Mutating a nanobody against phosphoribosyl-ATP pyrophosphatase

The target is phosphoribosyl-ATP pyrophosphatase from Bifidobacterium adolescentis: MKTFESLFAELSEKAATKQAGSLTVDELAKGTHFIGKKIVEEAGETWIAAEYEGADRTAEEMSQLIYHLQVMMIDRGITLEDIYKNL

The starting nanobody, numbered sequentially, is: QVQLVESGGGMVQPGGSLRLSCAASGFTLSRYDMSWVRRAPGKGPEWVSDISKSSLTIWYADSVKGRFTISRDNAKNTLYLQMNSLKPEDTALYYCARLIMTIAIESSHWGQGTQVTVSS

Co-folded model of the target and the binder:
Amino acid sequence: MKTFESLFAELSEKAATKQAGSLTVDELAKGTHFIGKKIVEEAGETWIAAEYEGADRTAEEMSQLIYHLQVMMIDRGITLEDIYKNL
Amino acid sequence: QVQLVESGGGMVQPGGSLRLSCAASGFTLSRYDMSWVRRAPGKGPEWVSDISKSSLTIWYADSVKGRFTISRDNAKNTLYLQMNSLKPEDTALYYCARLIMTIAIESSHWGQGTQVTVSS
């Protein structure tokens, strides 16, 4: 089981080492525009799941949205502290 | 049980075309991001193309842009790769992959692959 913090640490390590075969490294290489499109898409899927598909599906889409937000954080050099100070 | 079965490979001459199919069973194709990956002899995996679950986000490796087209038919639960203007460098075992974001970030389910050979 992963937390928001442990996931970010894992993704950050993969990015720093450029781990071969990592989906995260591949997505970072595709660039900010690609990552941004994934964020918008997952946000929309979360909304649709909440309206029509139930709690399990909504949680799945939320997990995917969180993943792509963290990839954007790495892409832009945004830290956990940067996020938390705005909450 | 999740299964992905690739087909449509074969031998073609340079400049030829092939259409690969990936029949999915045990899951709803439209709920997952899908990818085509290839492995050339003696090389590691190369990501060829991705298509998001809504088909709104599509990506191609630079080596195949303008020549390959990824698509899906959700009614048939099938993923496709149209490959045009094939080159000897495209020779590889081609896999489709289901990308999983809800269980593990780096988790993928793979098919057995279909061989594409481009030679004179």

All structures and binding outcomes here are computed, not measured.

Problem: The starting design, our first reference, has no reliable pose on the target. What do Ser52His and Ser54Gln in its CDR2 loop do?

Solution: They bring a predicted loss. The pose remains uncertain, so contacts cannot explain why.

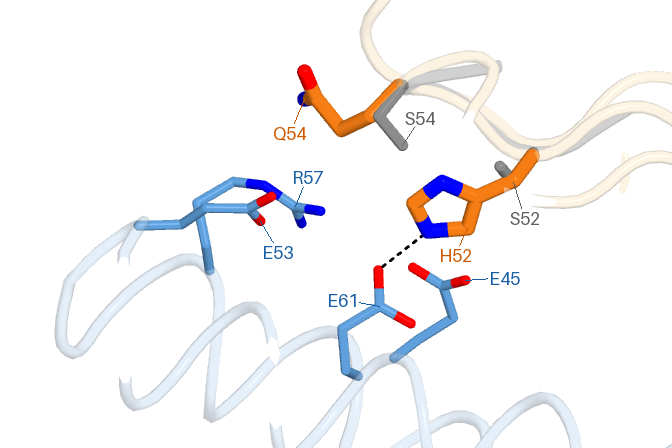
Ser52His and Ser54Gln (old side chains gray, new orange) near target Glu45, Arg57 and Glu61 (blue), with the old binder overlaid on the new pose. These views use one predicted model apiece and draw its polar contacts as dashes; the text counts only contacts that most of the models share.

Problem: With still no contacts to consult, how do Asp33Gln in CDR1 and Thr102Leu in CDR3 fare?

Solution: This candidate is computed to be unfavorable, again with no dependable structure to interpret.

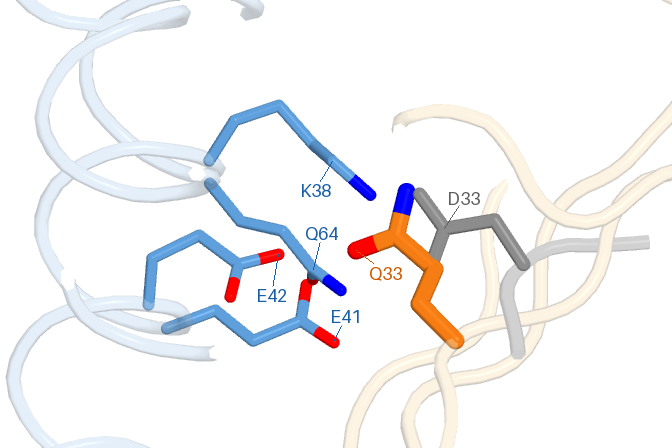
Asp33Gln near target Lys38, Glu41 and Glu42.

Problem: What about Asp50Glu in CDR2 and Ile103Met in CDR3, on the same unplaced binder?

Solution: A predicted gain makes this the reference, and a pose emerges. Glu50 forms a salt bridge with target Lys30. Met103 nestles against target Thr3, Leu7, Ser63 and Ile66, its backbone hydrogen-bonding to Ser63. Longer reach may help at either position.

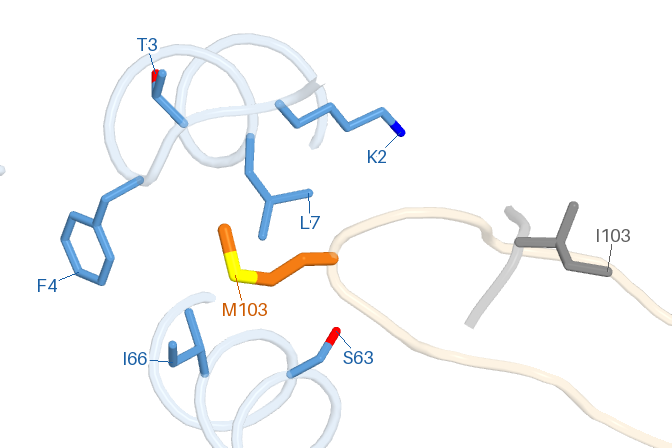
Ile103Met near target Leu7, Ser63 and Ile66, with the old binder overlaid on the new pose.

Problem: In CDR3, Ala104's backbone hydrogen-bonds to target Lys2, while Ser108 has no consistent partner. What follows from Ala104Arg and Ser108Ala?

Solution: The result is a predicted loss and an uncertain pose. Arginine might repel that lysine, though neither mutation is tested alone.

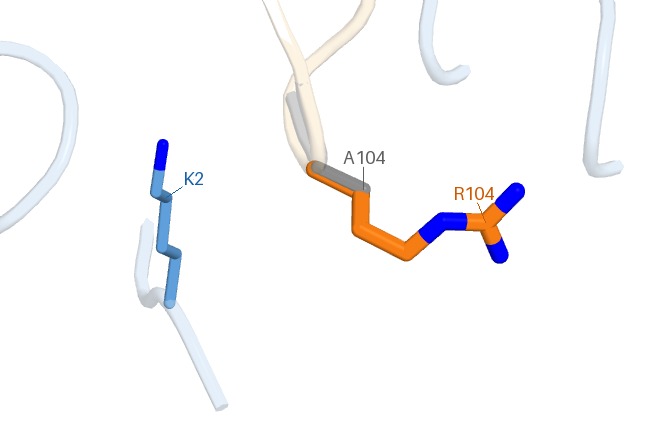
Ala104Arg beside target Lys2.

Problem: Binder Asp33 pairs with target Lys38. In CDR3, Glu106 pairs with target Lys14 and hydrogen-bonds to Ser22, Leu23, Thr24 and Tyr67. How do Asp33Gln and Glu106Phe compare?

Solution: They are computed to be strongly unfavorable, leaving no trustworthy pose. Removing two negative charges that face lysines probably hurts, and phenylalanine's ring cannot replace those hydrogen bonds.

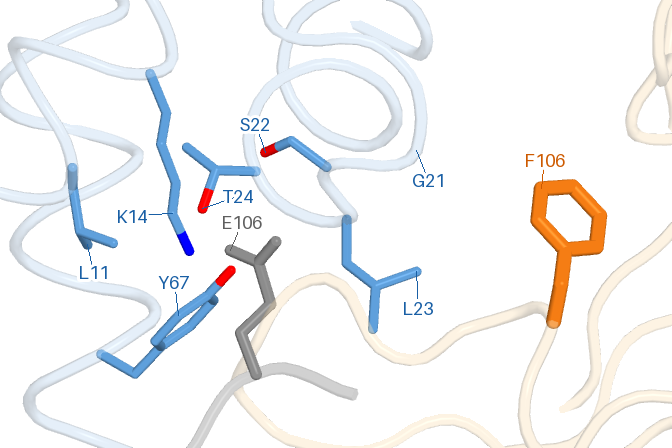
Glu106Phe, overlaid on the earlier pose, near target Lys14, Ser22 and Thr24.

Problem: In CDR2, Leu56 grazes target Glu41, and Trp59 rests against target Lys30 and Phe34. What do Leu56Asp and Trp59Asp do?

Solution: They cause a large predicted loss, and the binder cannot be placed reliably. Aspartate likely covers Phe34 poorly from position 59 and may repel Glu41 from 56.

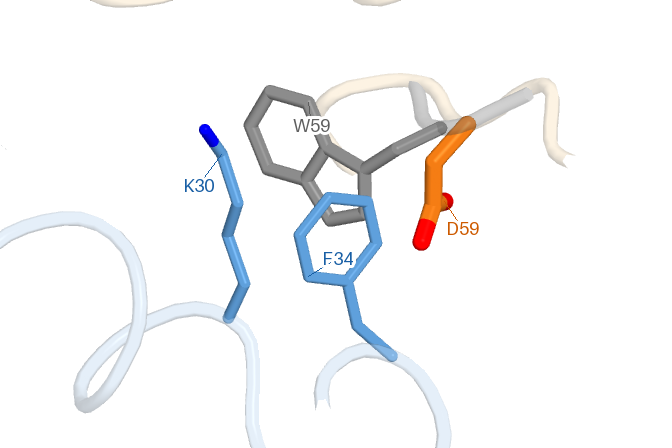
Trp59Asp, overlaid on the earlier pose, near target Lys30 and Phe34.

Problem: In CDR3, Thr102 leans on target Gln64, and Ile105 just reaches target Lys2. What happens with Thr102Ser and Ile105Gly?

Solution: The pair is computed to be favorable and joins the reference. Ser102 contacts target Ser63 and Gln64, while Gly105 only skims the surface. Binder Glu106 now packs against target Lys14 and Tyr67 instead of bonding to them. Smaller residues may let the loop settle more comfortably.

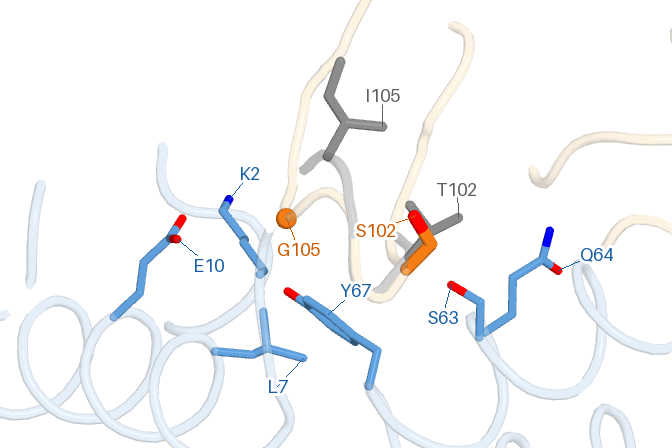
Thr102Ser and Ile105Gly near target Lys2, Ser63, Gln64 and Tyr67.

Problem: Binder Ser54 hydrogen-bonds to target Glu41, and Glu106 still bonds to target Ser22, Leu23 and Thr24. How do Ser54Lys and Glu106Leu fare?

Solution: The predicted loss is large, with no clear pose. Leucine's side chain cannot accept hydrogen bonds, which plausibly contributes.

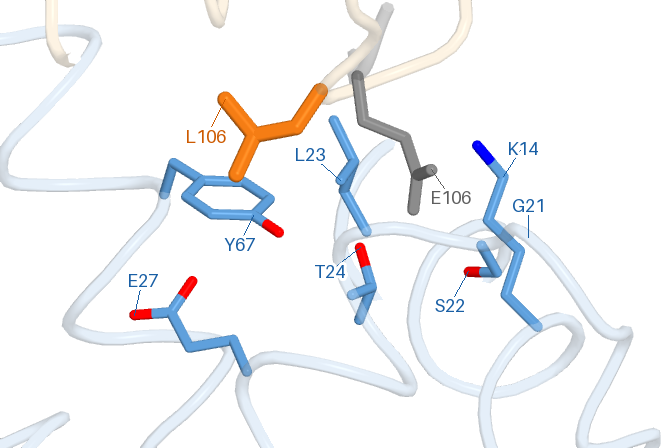
Glu106Leu near target Ser22, Leu23 and Thr24.

Problem: In CDR3, Met101 touches target Leu23, Tyr67 and His68, and Met103 touches target Thr3, Ser63 and Ile66. What about Met101Ile and Met103Thr?

Solution: This candidate is computed to be highly unfavorable. Despite new backbone hydrogen bonds, these positions lose target His68, Thr3 and Ile66, and binder Ser102 loses its packing. Short, branched side chains seem to fit less well than flexible methionines.

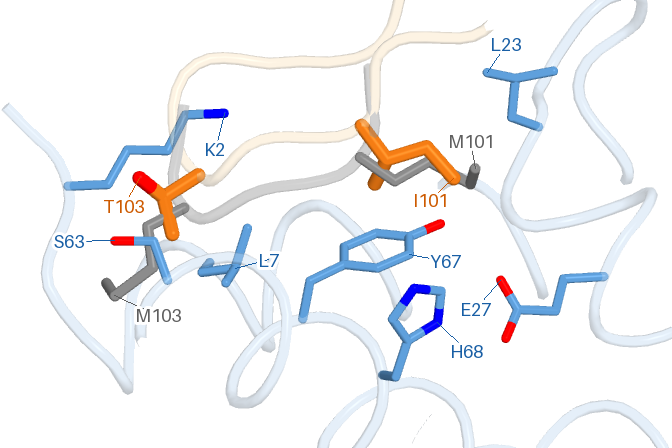
Met101Ile and Met103Thr near target Leu7, Leu23, Ser63 and His68.

Problem: Binder Ser54 bonds to target Glu41 through side chain and backbone, and Ala104's backbone bonds to target Lys2. What do Ser54Gly and Ala104Phe change?

Solution: A predicted loss follows. Both backbone bonds survive, but serine's hydroxyl bond goes, as does a salt bridge from binder Arg31 to target Glu60. Phenylalanine adds no contact, so perhaps nothing compensates.

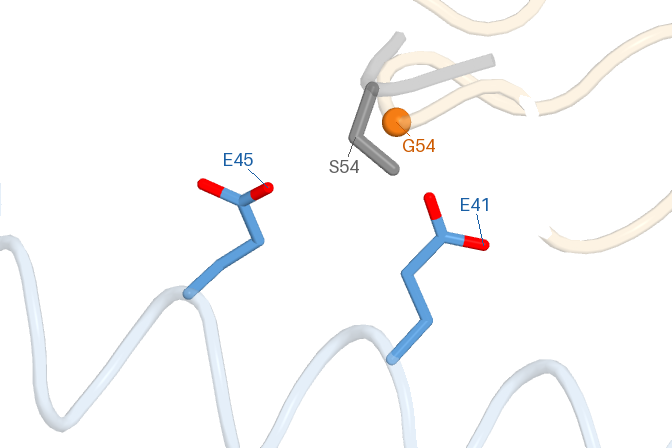
Ser54Gly near target Glu41 and Glu45.

Problem: Binder Met101 and Glu106 both lie against target Leu23 and Tyr67. How do Met101Trp and Glu106Tyr compare?

Solution: They give a large predicted loss and no credible pose. Two bulky rings may crowd this shared surface, and the hydrogen-bonding carboxylate is gone.

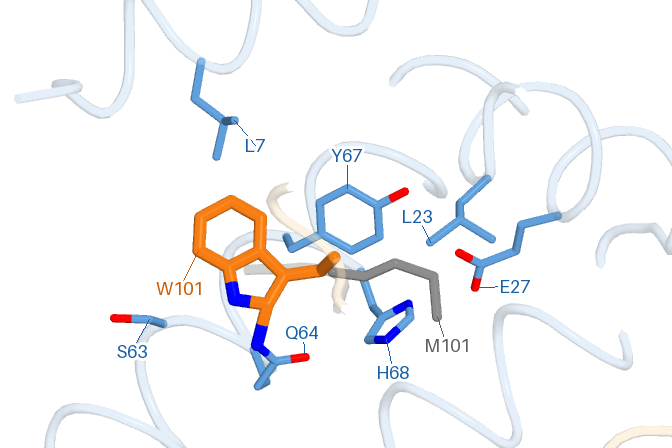
Met101Trp near target Leu23, Tyr67 and His68.

Problem: With binder Ser54 bonded to target Glu41, and Glu106 to target Ser22 through Thr24, what comes of Ser54Arg and Glu106Asp?

Solution: This is a predicted gain, and both mutations enter the reference. Arg54 forms a salt bridge with target Glu45. Asp106 keeps the hydrogen bonds and pairs with target Lys14, though close to the like charge of Glu10. The new bridges may together outweigh that repulsion and the loss of binder Arg31's bridge to target Glu60.

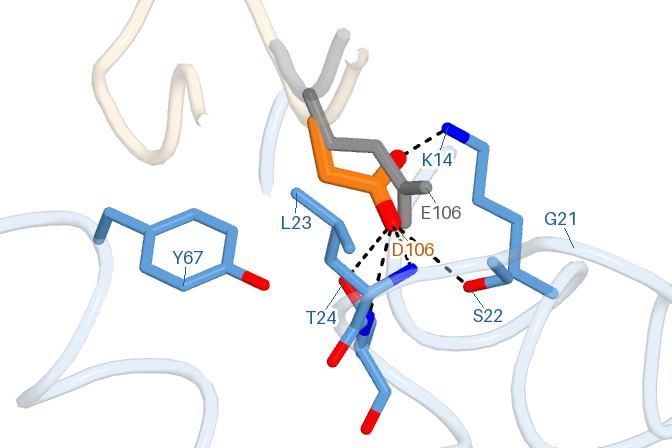
Glu106Asp near target Lys14, Ser22, Leu23 and Thr24.

Problem: In CDR2, Arg54 pairs with target Glu45, while Thr57 touches target Phe34 and Lys38 and bonds to Glu41. What do Arg54Tyr and Thr57Arg do?

Solution: They are computed to be strongly unfavorable. Tyr54 touches Glu45 without a salt bridge. Arg57 pairs with Glu41 but leaves Phe34 and sits near positive Lys38. Poorer charge matching is a likely cause.

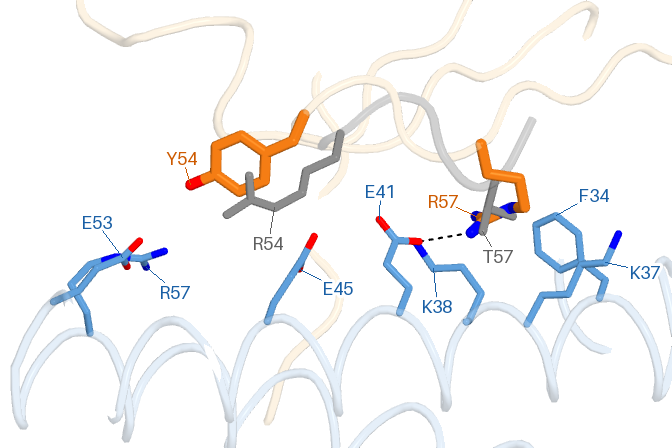
Arg54Tyr and Thr57Arg near target Phe34, Lys38, Glu41 and Glu45.

Problem: Binder Met101 contacts target Leu23, Tyr67 and His68, and Asp106 holds target Lys14 and Ser22 through Thr24. How do Met101Tyr and Asp106Glu fare?

Solution: The outcome is a predicted loss. Tyr101 also reaches target Lys38 and Glu106 bonds to target Tyr67, so their contacts do not explain it. Binder Ser102 loses its packing, possibly reflecting a shifted loop.

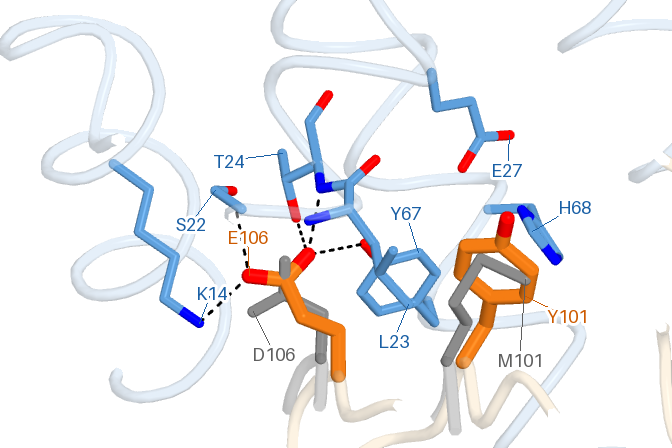
Met101Tyr and Asp106Glu near target Lys14, Leu23, Tyr67 and His68.

Problem: In CDR2, Ser52 hydrogen-bonds to target Glu41, while Lys53 bridges target Glu42 and Glu61 and bonds to Gln64. What about Ser52Asn and Lys53Ile?

Solution: A large predicted loss results. Asn52 keeps its bond, but Ile53 merely rests against target Glu45. Taking a positive charge out of this acidic patch is probably the main cost.

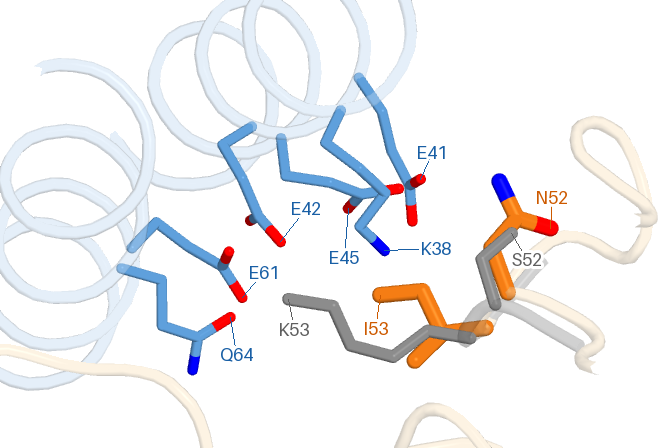
Ser52Asn and Lys53Ile near target Glu41, Glu42, Glu45 and Glu61.

Problem: Binder Ser102 touches target Ser63 and Gln64, and Met103 sits among target Thr3, Leu7, Ser63 and Ile66. What happens with Ser102Tyr and Met103Tyr?

Solution: The pair is computed to be very unfavorable. Both tyrosines make only glancing contact, and the loop's backbone bonds to target Ser63 and Lys2 vanish. The rings are presumably too bulky to fit together.

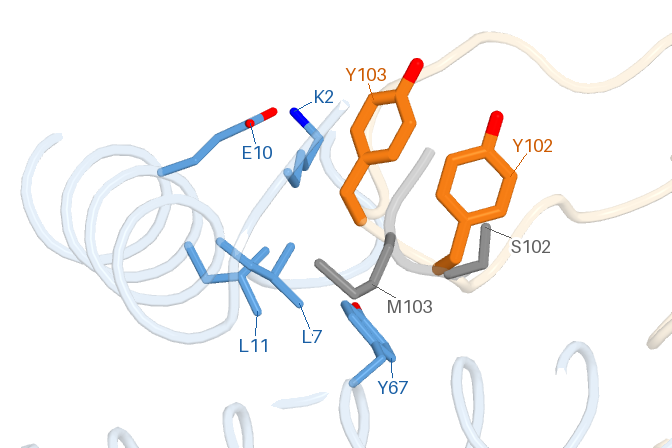
Ser102Tyr and Met103Tyr near target Lys2, Leu7 and Tyr67, with the old binder overlaid on the new pose.

The best design carries Asp50Glu, Ser54Arg, Thr102Ser, Ile103Met, Ile105Gly and Glu106Asp. It shows a large predicted gain over the start, with an interface modelled at moderate confidence.

Its sequence is: QVQLVESGGGMVQPGGSLRLSCAASGFTLSRYDMSWVRRAPGKGPEWVSEISKRSLTIWYADSVKGRFTISRDNAKNTLYLQMNSLKPEDTALYYCARLIMSMAGDSSHWGQGTQVTVSS

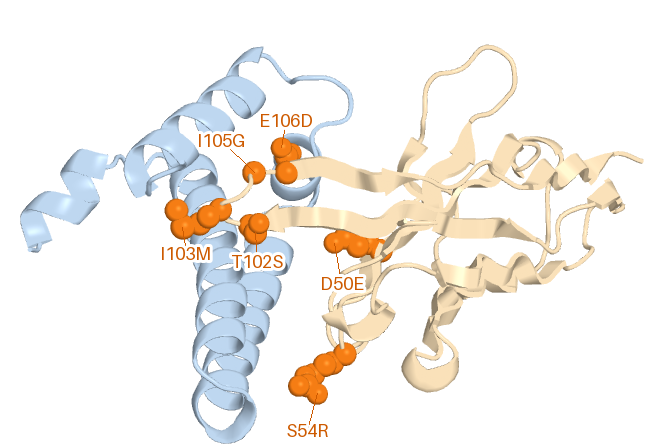
The final complex, with the target pale blue, the binder pale orange and mutated side chains as orange spheres.

What does this target want? Because the mutations come in pairs, individual roles are inferred. In binder CDR3, the predictions favor flexible, hydrophobic methionines at 101 and 103, small residues at 102 and 105, and an acidic side chain at 106 facing target Lys14 and Ser22 through Thr24.

Elsewhere they favor complementary charges: acids at binder 33 and 50 for target Lys38 and Lys30, and bases at binder 53 and 54 for target Glu42, Glu61 and Glu45. Binder Thr57 and Trp59 cover target Phe34, while the hydroxyls of binder Ser52 and Thr57 serve target Glu41.

The predictions argue against bulky rings in CDR3, hydrophobic replacements for charged residues that have partners, and acids in place of the binder's Leu56 and Trp59.